The binder covered a patch of ribosomal RNA small subunit methyltransferase G, from Alphaproteobacteria, made up of β-strands, their adjoining loops and a charged helix face. All structures and effects described here were predicted, and none rested on a binding measurement.

The target sequence was: MKKISFAGLDVSRETFERLEAYFSILKKWNPVINLVAKSTIENAWDRHFLDSAQVFALAPKESKSWVDIGSGGGFPGLVSAVLASEHAPEMEFTLVESDQRKAEFLRTVARDLSVPVTVIAKRIEDIPPLNADVISARALAALPLLLNYAERHLSESGQAIFQKGANVSDEIAESLETWRFTYEEYPSTTGQDAVTLLIGDIRRV

The starting binder, a nanobody of 113 residues, was: EVQLVESGGGVVQPGGSLRLSCVASRITRPLKEMAWYRQTPGNQRDWLATINNVLETDYADSVKGRFTVSRDNAKNTVYLQMNSLRPEDTALYYCRDFSRNYWGQGTLVTVSS

In silico complex, binder last:
Amino acid sequence: MKKISFAGLDVSRETFERLEAYFSILKKWNPVINLVAKSTIENAWDRHFLDSAQVFALAPKESKSWVDIGSGGGFPGLVSAVLASEHAPEMEFTLVESDQRKAEFLRTVARDLSVPVTVIAKRIEDIPPLNADVISARALAALPLLLNYAERHLSESGQAIFQKGANVSDEIAESLETWRFTYEEYPSTTGQDAVTLLIGDIRRV
Amino acid sequence: EVQLVESGGGVVQPGGSLRLSCVASRITRPLKEMAWYRQTPGNQRDWLATINNVLETDYADSVKGRFTVSRDNAKNTVYLQMNSLRPEDTALYYCRDFSRNYWGQGTLVTVSS
Repeated sequence: MKKISFAGLDVSRETFERLEAYFSILKKWNPVINLVAKSTIENAWDRHFLDSAQVFALAPKESKSWVDIGSGGGFPGLVSAVLASEHAPEMEFTLVESDQRKAEFLRTVARDLSVPVTVIAKRIEDIPPLNADVISARALAALPLLLNYAERHLSESGQAIFQKGANVSDEIAESLETWRFTYEEYPSTTGQDAVTLLIGDIRRV
Repeated sequence: EVQLVESGGGVVQPGGSLRLSCVASRITRPLKEMAWYRQTPGNQRDWLATINNVLETDYADSVKGRFTVSRDNAKNTVYLQMNSLRPEDTALYYCRDFSRNYWGQGTLVTVSS
């Protein structure tokens, strides 16, 4: 079967067509419910989809459960679930999005494209510990708060993958005052001064 | 792997009601996103209703107000209550574990005078 290169991954035509259909649905809904910034919708493929694929590529291969918090338009969680349908079909995805309209968007895309996910339309603070092997978030909150969510919801050996902006160094320094954790930094593939953090071994000091 | 078995189908007159059940077995992890679909001959399966593990529900416009999905986690069972049935509701009804992409065998509902 011929494969298509997408963000450094080889994907089937079927998977690539799912991603294109997802983008089409995003463009239809975005004027109504503001899933991504209006200024980014024209190049959302290059910004949102490709950056999300980088997050998927960083996840440990043995992971069995993935929770994405503040999922919004599905970045990185729903993109990762589409990719995992081909590359990690045993992985279970949960998308947490408290905005009811955004949660309905996520459900609609998942049903229309047959992407196996669970969508929970609640605030992450209101959900009992999820014991996830991977927790992801994009620009949801400052790092100290994200670490609190990760400590509550990660499995013992789980890892967090957070997409951060230009202030990441300051946020790490602040976080190390109350937290212990290991981390690796990966530059965003889109070149936007963004950094993806891979974080493990989270505990309070 | 999970096994899903639907039951409760049958023949009913227009305006009638049926309650479908979907019993899950061989579960190694708790059920999460569960859904009901239906299929008429020559067509793809149509989504009808979804229920997640925190009891949030969603419905297709064609069945809103007539169908109600529910679950009993202690029995690993999902239900579809179908009221005000119409001849157009005649179909093979499937339960799906959407999170794991498993399907049941289906139960036939026939609505005819």

Residues were numbered sequentially along each chain, not by an antibody scheme. Each step made one mutation in the incumbent, the best design up to that point, and was compared with it.

The first step changed binder Asn52 to Val in CDR2, where the asparagine had hydrogen-bonded to the backbone of target Val119. Against the incumbent, the mutation was predicted to lose heavily on binding. The variant had no reliable placement on the target, probably because valine's side chain could not hydrogen-bond to the exposed strand backbone.

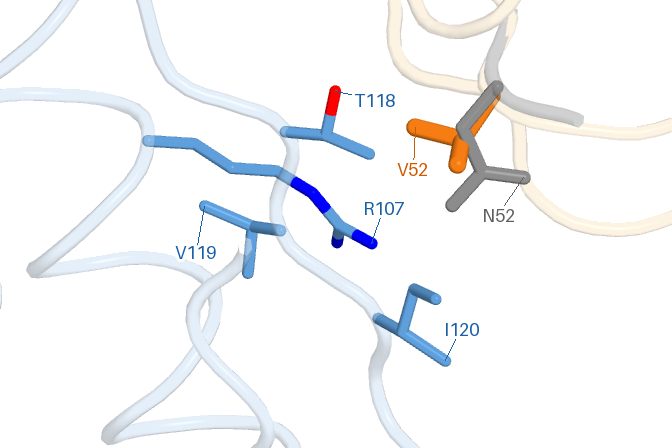
Asn52 to Val, overlaid on the earlier pose, with the old side chain gray, the new one orange, and target Arg107, Thr118, Val119 and Ile120 blue. Dashes in these pictures mark polar contacts in a single prediction; the discussion ignores those that don't recur across predictions.

Nearby in CDR2, binder Val54, which had rested against target Ile120 and Lys122, was changed to Ser. The result for predicted binding was a large loss relative to the incumbent. No convincing complex emerged. A small polar serine was presumably a poor cover for the isoleucine and the hydrocarbon stretch of the lysine.

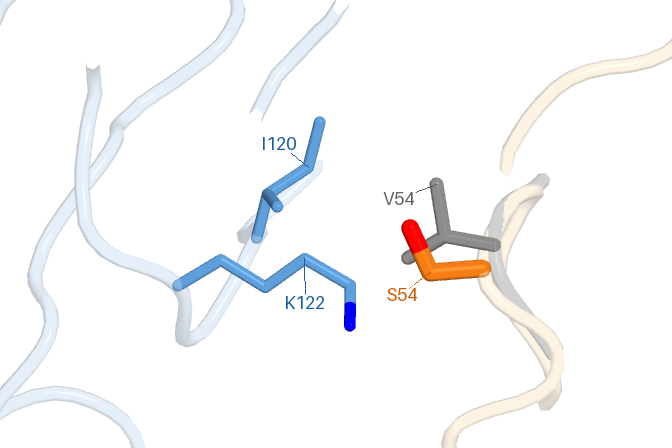
Val54 to Ser, overlaid on the earlier pose, beside target Ile120 and Lys122.

Binder Asp58 to Phe replaced a CDR2 acid that had formed a salt bridge with target Arg111 while lying near the like charge of target Glu104. For this variant, the computed strength of binding shrank. Its position on the target was uncertain. The salt bridge may have been worth more than relief from the repulsion, or the ring may have suited this charged helix poorly.

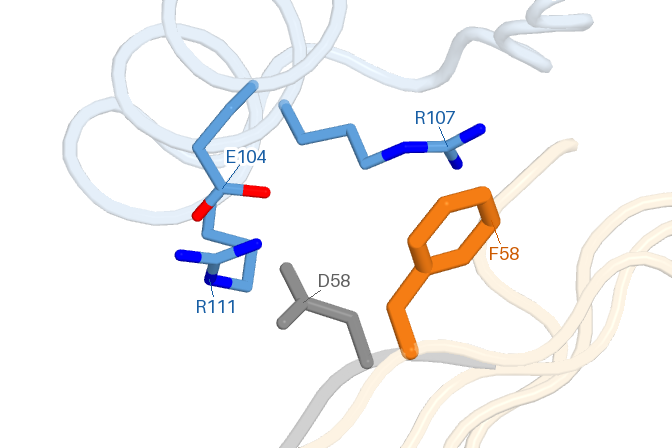
Asp58 to Phe, with target Glu104, Arg107 and Arg111.

In CDR1, binder Lys32 had made a salt bridge with target Glu92, and the next step changed it to His. Against the incumbent, this mutation was expected to bind far more weakly. The model could not settle on a pose. Histidine, shorter and mostly uncharged at neutral pH, probably could not sustain the ion pair.

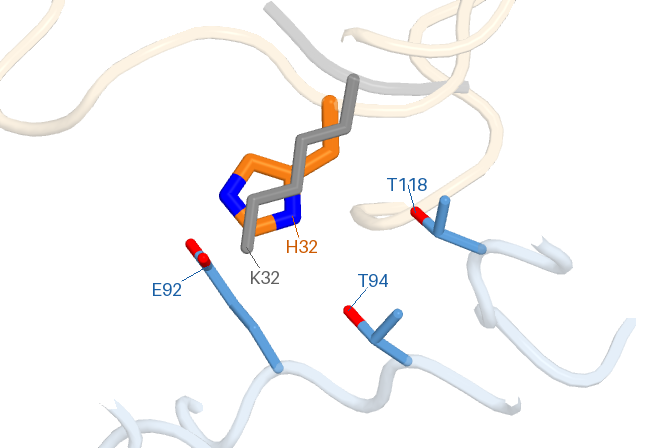
Lys32 to His, with target Glu92, Thr94 and Thr118.

Binder Lys32 to Gly removed the side chain that had paired with target Glu92 altogether. Modelled binding showed a large loss relative to the incumbent. Again there was no trustworthy pose, which suggested that the trouble with histidine had gone beyond the shape of its ring.

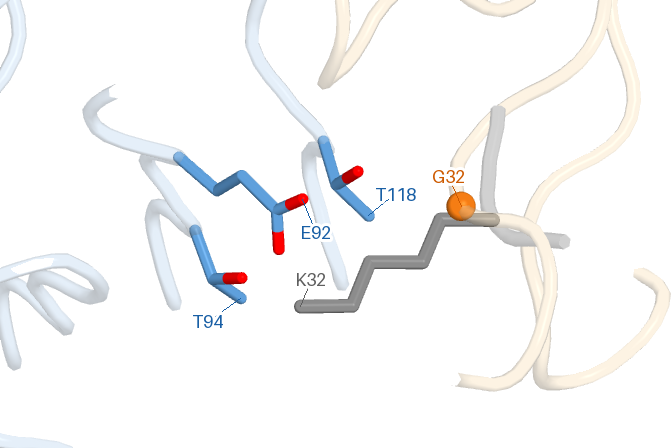
Lys32 to Gly, with target Glu92, Thr94 and Thr118.

Binder Lys32 to Glu reversed the charge facing target Glu92. The predicted strength of binding fell steeply, and the variant could not be placed with confidence. Two acids would be expected to repel, and the replacements together pointed to a need for a long, positive side chain.

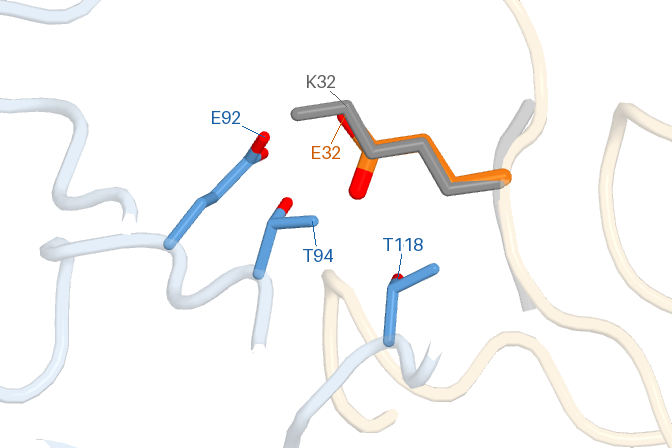
Lys32 to Glu, overlaid on the earlier pose, with target Glu92, Thr94 and Thr118.

In CDR3, binder Phe98 to Thr replaced a ring that had lain against target Ala110, Val115, Pro116 and Val117. Against the incumbent, the mutation was predicted to win on binding, and it was carried forward. Thr98 hydrogen-bonded to the backbone of target Val117 through both its side chain and its own backbone. Binder Arg29 also gained a salt bridge with target Glu90, and binder Glu33 a hydrogen bond to the backbone of target Val119. The smaller residue probably let the loop approach closely enough for polar pairing that outweighed the lost packing.

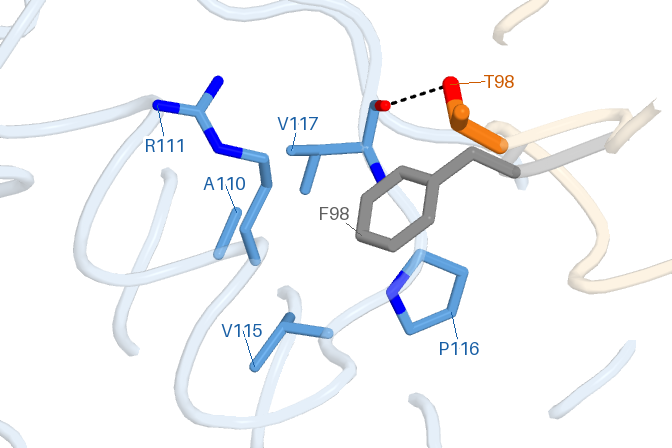
Phe98 to Thr, with target Ala110, Arg111, Val115, Pro116 and Val117.

The next step changed binder Glu33 to Leu in CDR1. The glutamate had packed against target Thr118, bonded to it through its own backbone, and hydrogen-bonded to the backbone of target Val119. The result was a large predicted loss of binding relative to the Thr98 incumbent. No dependable pose was found. Leucine perhaps kept bulk against the strand without offering any polar bond in return.

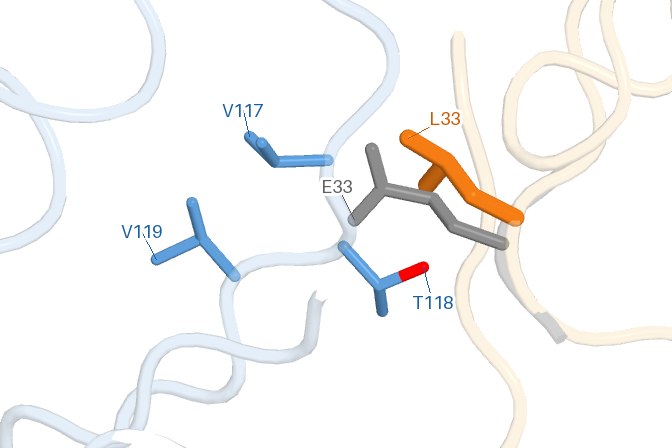
Glu33 to Leu, with target Val117, Thr118 and Val119.

Binder Glu56 to Leu altered a CDR2 residue that had formed a salt bridge with target Arg107, hydrogen-bonded to the backbone of target Ala121, and packed against target Ile120, Ala121 and Lys122. Computed binding weakened sharply, and the arrangement of the complex became uncertain. Leucine could in principle have packed there, so the missing carboxylate was the likely cause.

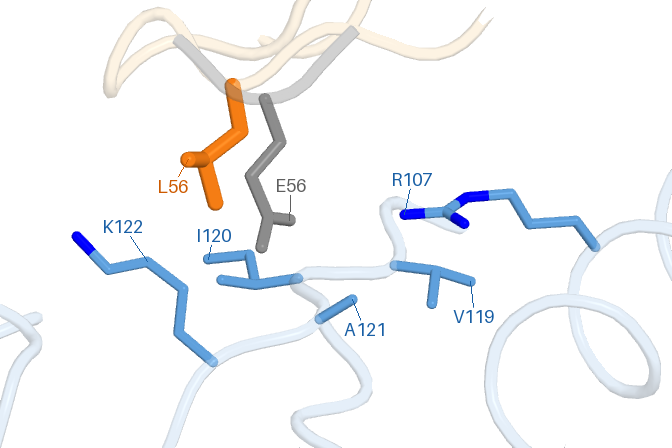
Glu56 to Leu, with target Arg107, Ile120, Ala121 and Lys122.

Binder Asn101, a CDR3 residue touching target Pro116 in the incumbent, was changed to Asp. Against the incumbent, the mutation was predicted to lose on binding. The aspartate still touched the proline, so the contacts did not explain the decline.

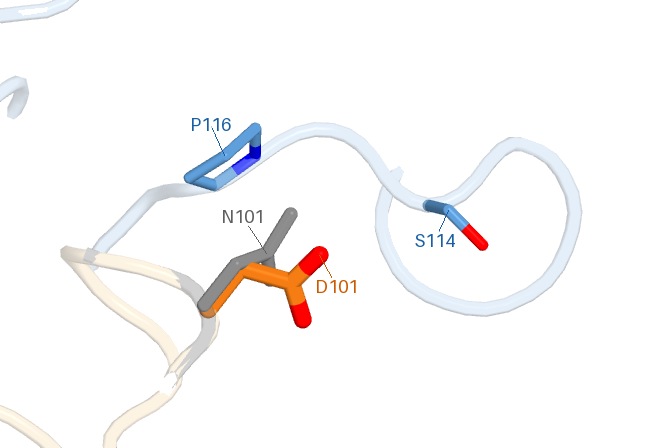
Asn101 to Asp, with target Ser114 and Pro116.

Binder Arg29 to Gln followed in CDR1. The arginine had formed salt bridges with target Glu90 and Glu92, packed on the latter, and hydrogen-bonded to the backbones of target Lys64 and Glu90. Predicted binding showed a loss relative to the incumbent. Gln29 held no lasting contact, probably for want of reach and charge. Binder Glu1 no longer lay near the like charge of target Glu90, but any relief was evidently too small to compensate.

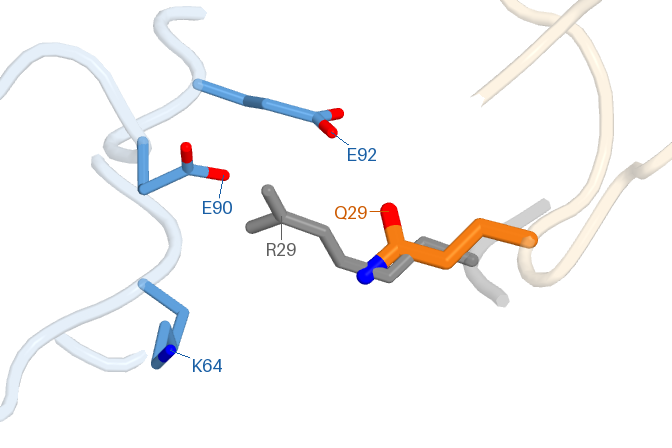
Arg29 to Gln, with target Lys64, Glu90 and Glu92.

Binder Thr98 to Val exchanged a hydroxyl for a methyl group in the residue that had hydrogen-bonded to the backbone of target Val117. The modelled strength of binding dropped greatly, and no pose was well supported. Since valine and threonine are nearly the same shape, threonine's advantage over phenylalanine seemed to depend on its hydroxyl and not on small size alone.

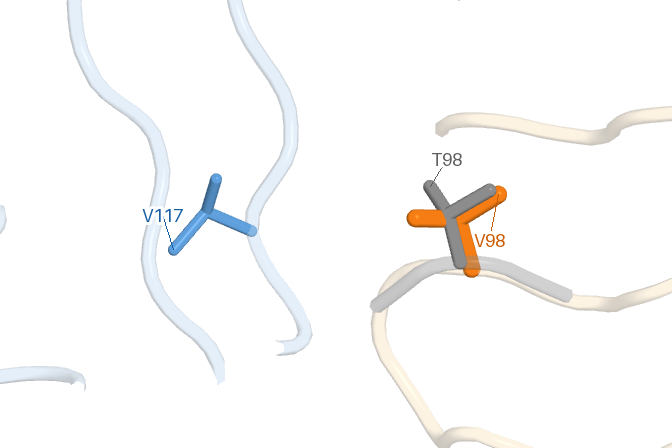
Thr98 to Val, beside target Val117.

Binder Glu56 to Phe put an aromatic ring in place of the acid that had engaged target Arg107 and the stretch from Ile120 to Lys122. Against the incumbent, it was expected to lose on binding by a wide margin. As with leucine, the binder had no clear placement, suggesting that a larger nonpolar surface could not replace the salt bridge and hydrogen bond.

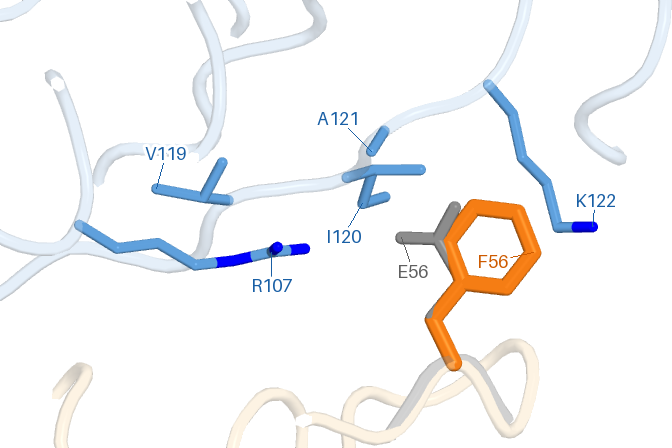
Glu56 to Phe, overlaid on the earlier pose, with target Arg107, Ile120, Ala121 and Lys122.

Binder Glu33 to Gly removed the side chain that had packed on target Thr118 and bonded to the backbone of target Val119. The result for predicted binding was a large gain over the incumbent, and Gly33 was carried forward alongside Thr98. Glycine kept the backbone hydrogen bond to target Thr118. That threonine now also received packing from binder Lys32 and a hydrogen bond from binder Thr98, while binder Ser99 packed on target Glu92 and binder Glu1 was no longer near target Glu90. Clearing the space probably let CDR1 and CDR3 seat more closely, which was worth more than the glutamate's own contacts.

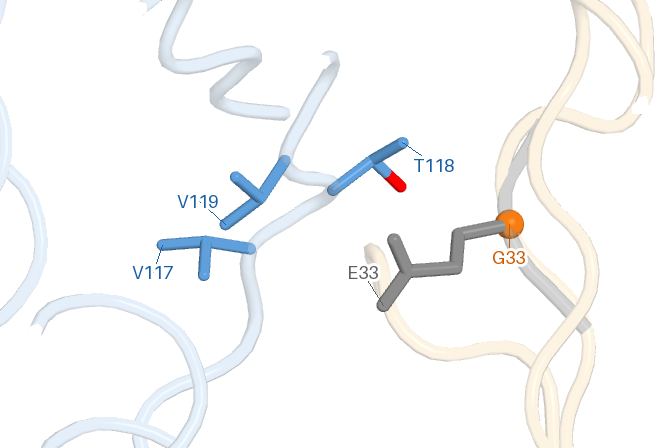
Glu33 to Gly, with target Val117, Thr118 and Val119.

Binder Gly33 to Thr added a small, branched side chain where only the backbone had bonded to target Thr118. For this variant, the computed strength of binding shrank greatly. Thr33 packed on and hydrogen-bonded to target Thr118, but binder Lys32 lost its packing there and binder Thr98 lost its bonds to target Val117. Even a small polar side chain seemed to wedge its neighbours away from the strand.

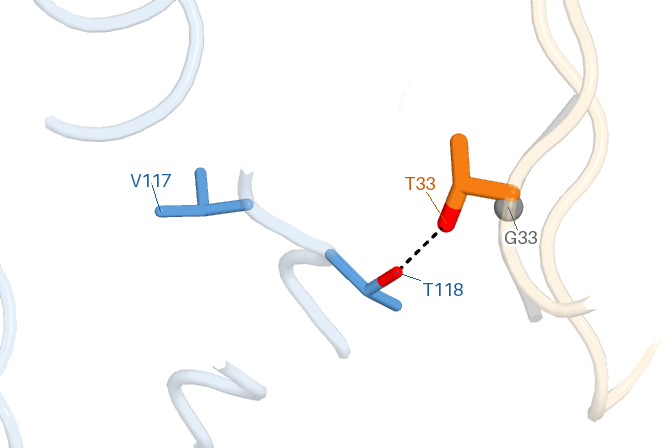
Gly33 to Thr, with target Val117 and Thr118.

In CDR3, binder Arg100 to Ile replaced a residue that had packed against target Glu90 and Glu92 and formed salt bridges with both. Against the incumbent, the mutation was predicted to lose heavily on binding. Isoleucine kept only the packing on target Glu92, and binder Arg29 lost its hydrogen bond to the backbone of target Glu90. This acidic patch apparently needed charge as well as contact.

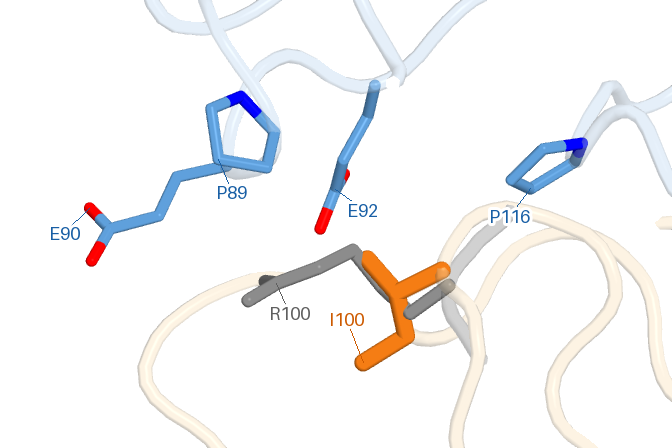
Arg100 to Ile, with target Pro89, Glu90, Glu92 and Pro116.

The best design overall carried Phe98 to Thr and Glu33 to Gly. It had a confidently modelled interface and was predicted to bind far better than the starting nanobody.

Its sequence was: EVQLVESGGGVVQPGGSLRLSCVASRITRPLKGMAWYRQTPGNQRDWLATINNVLETDYADSVKGRFTVSRDNAKNTVYLQMNSLRPEDTALYYCRDTSRNYWGQGTLVTVSS

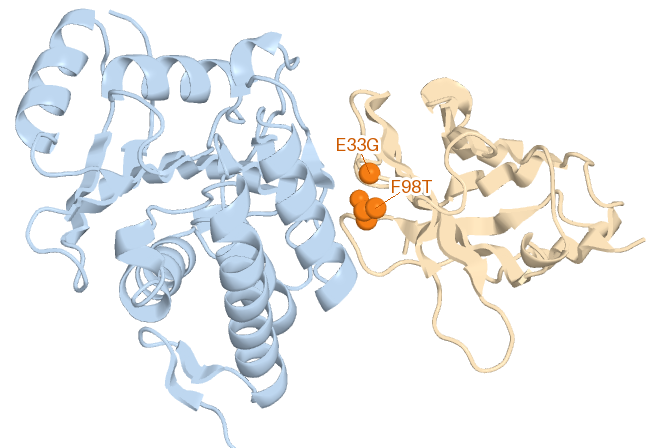
The whole final complex, with the target pale blue, the binder pale orange and the positions changed from the start as orange spheres.

The predictions favored a binder that fitted closely along target Val117 to Val119, with complementary charges on either side. Along that stretch they favored no side chain at binder position 33, a small hydroxyl-bearing threonine at 98 and a hydrogen-bonding asparagine at 52. Facing target Glu90 and Glu92, they favored the long, positive side chains of binder Arg29, Lys32 and Arg100. Facing target Arg107 and Arg111, they favored the acids of binder Glu56 and Asp58, with nonpolar Val54 covering target Ile120 and Lys122. They weighed against adding bulk at binder position 33, placing an acid at 32 or 101, and trading salt bridges or side-chain bonds to the target backbone for hydrophobic bulk.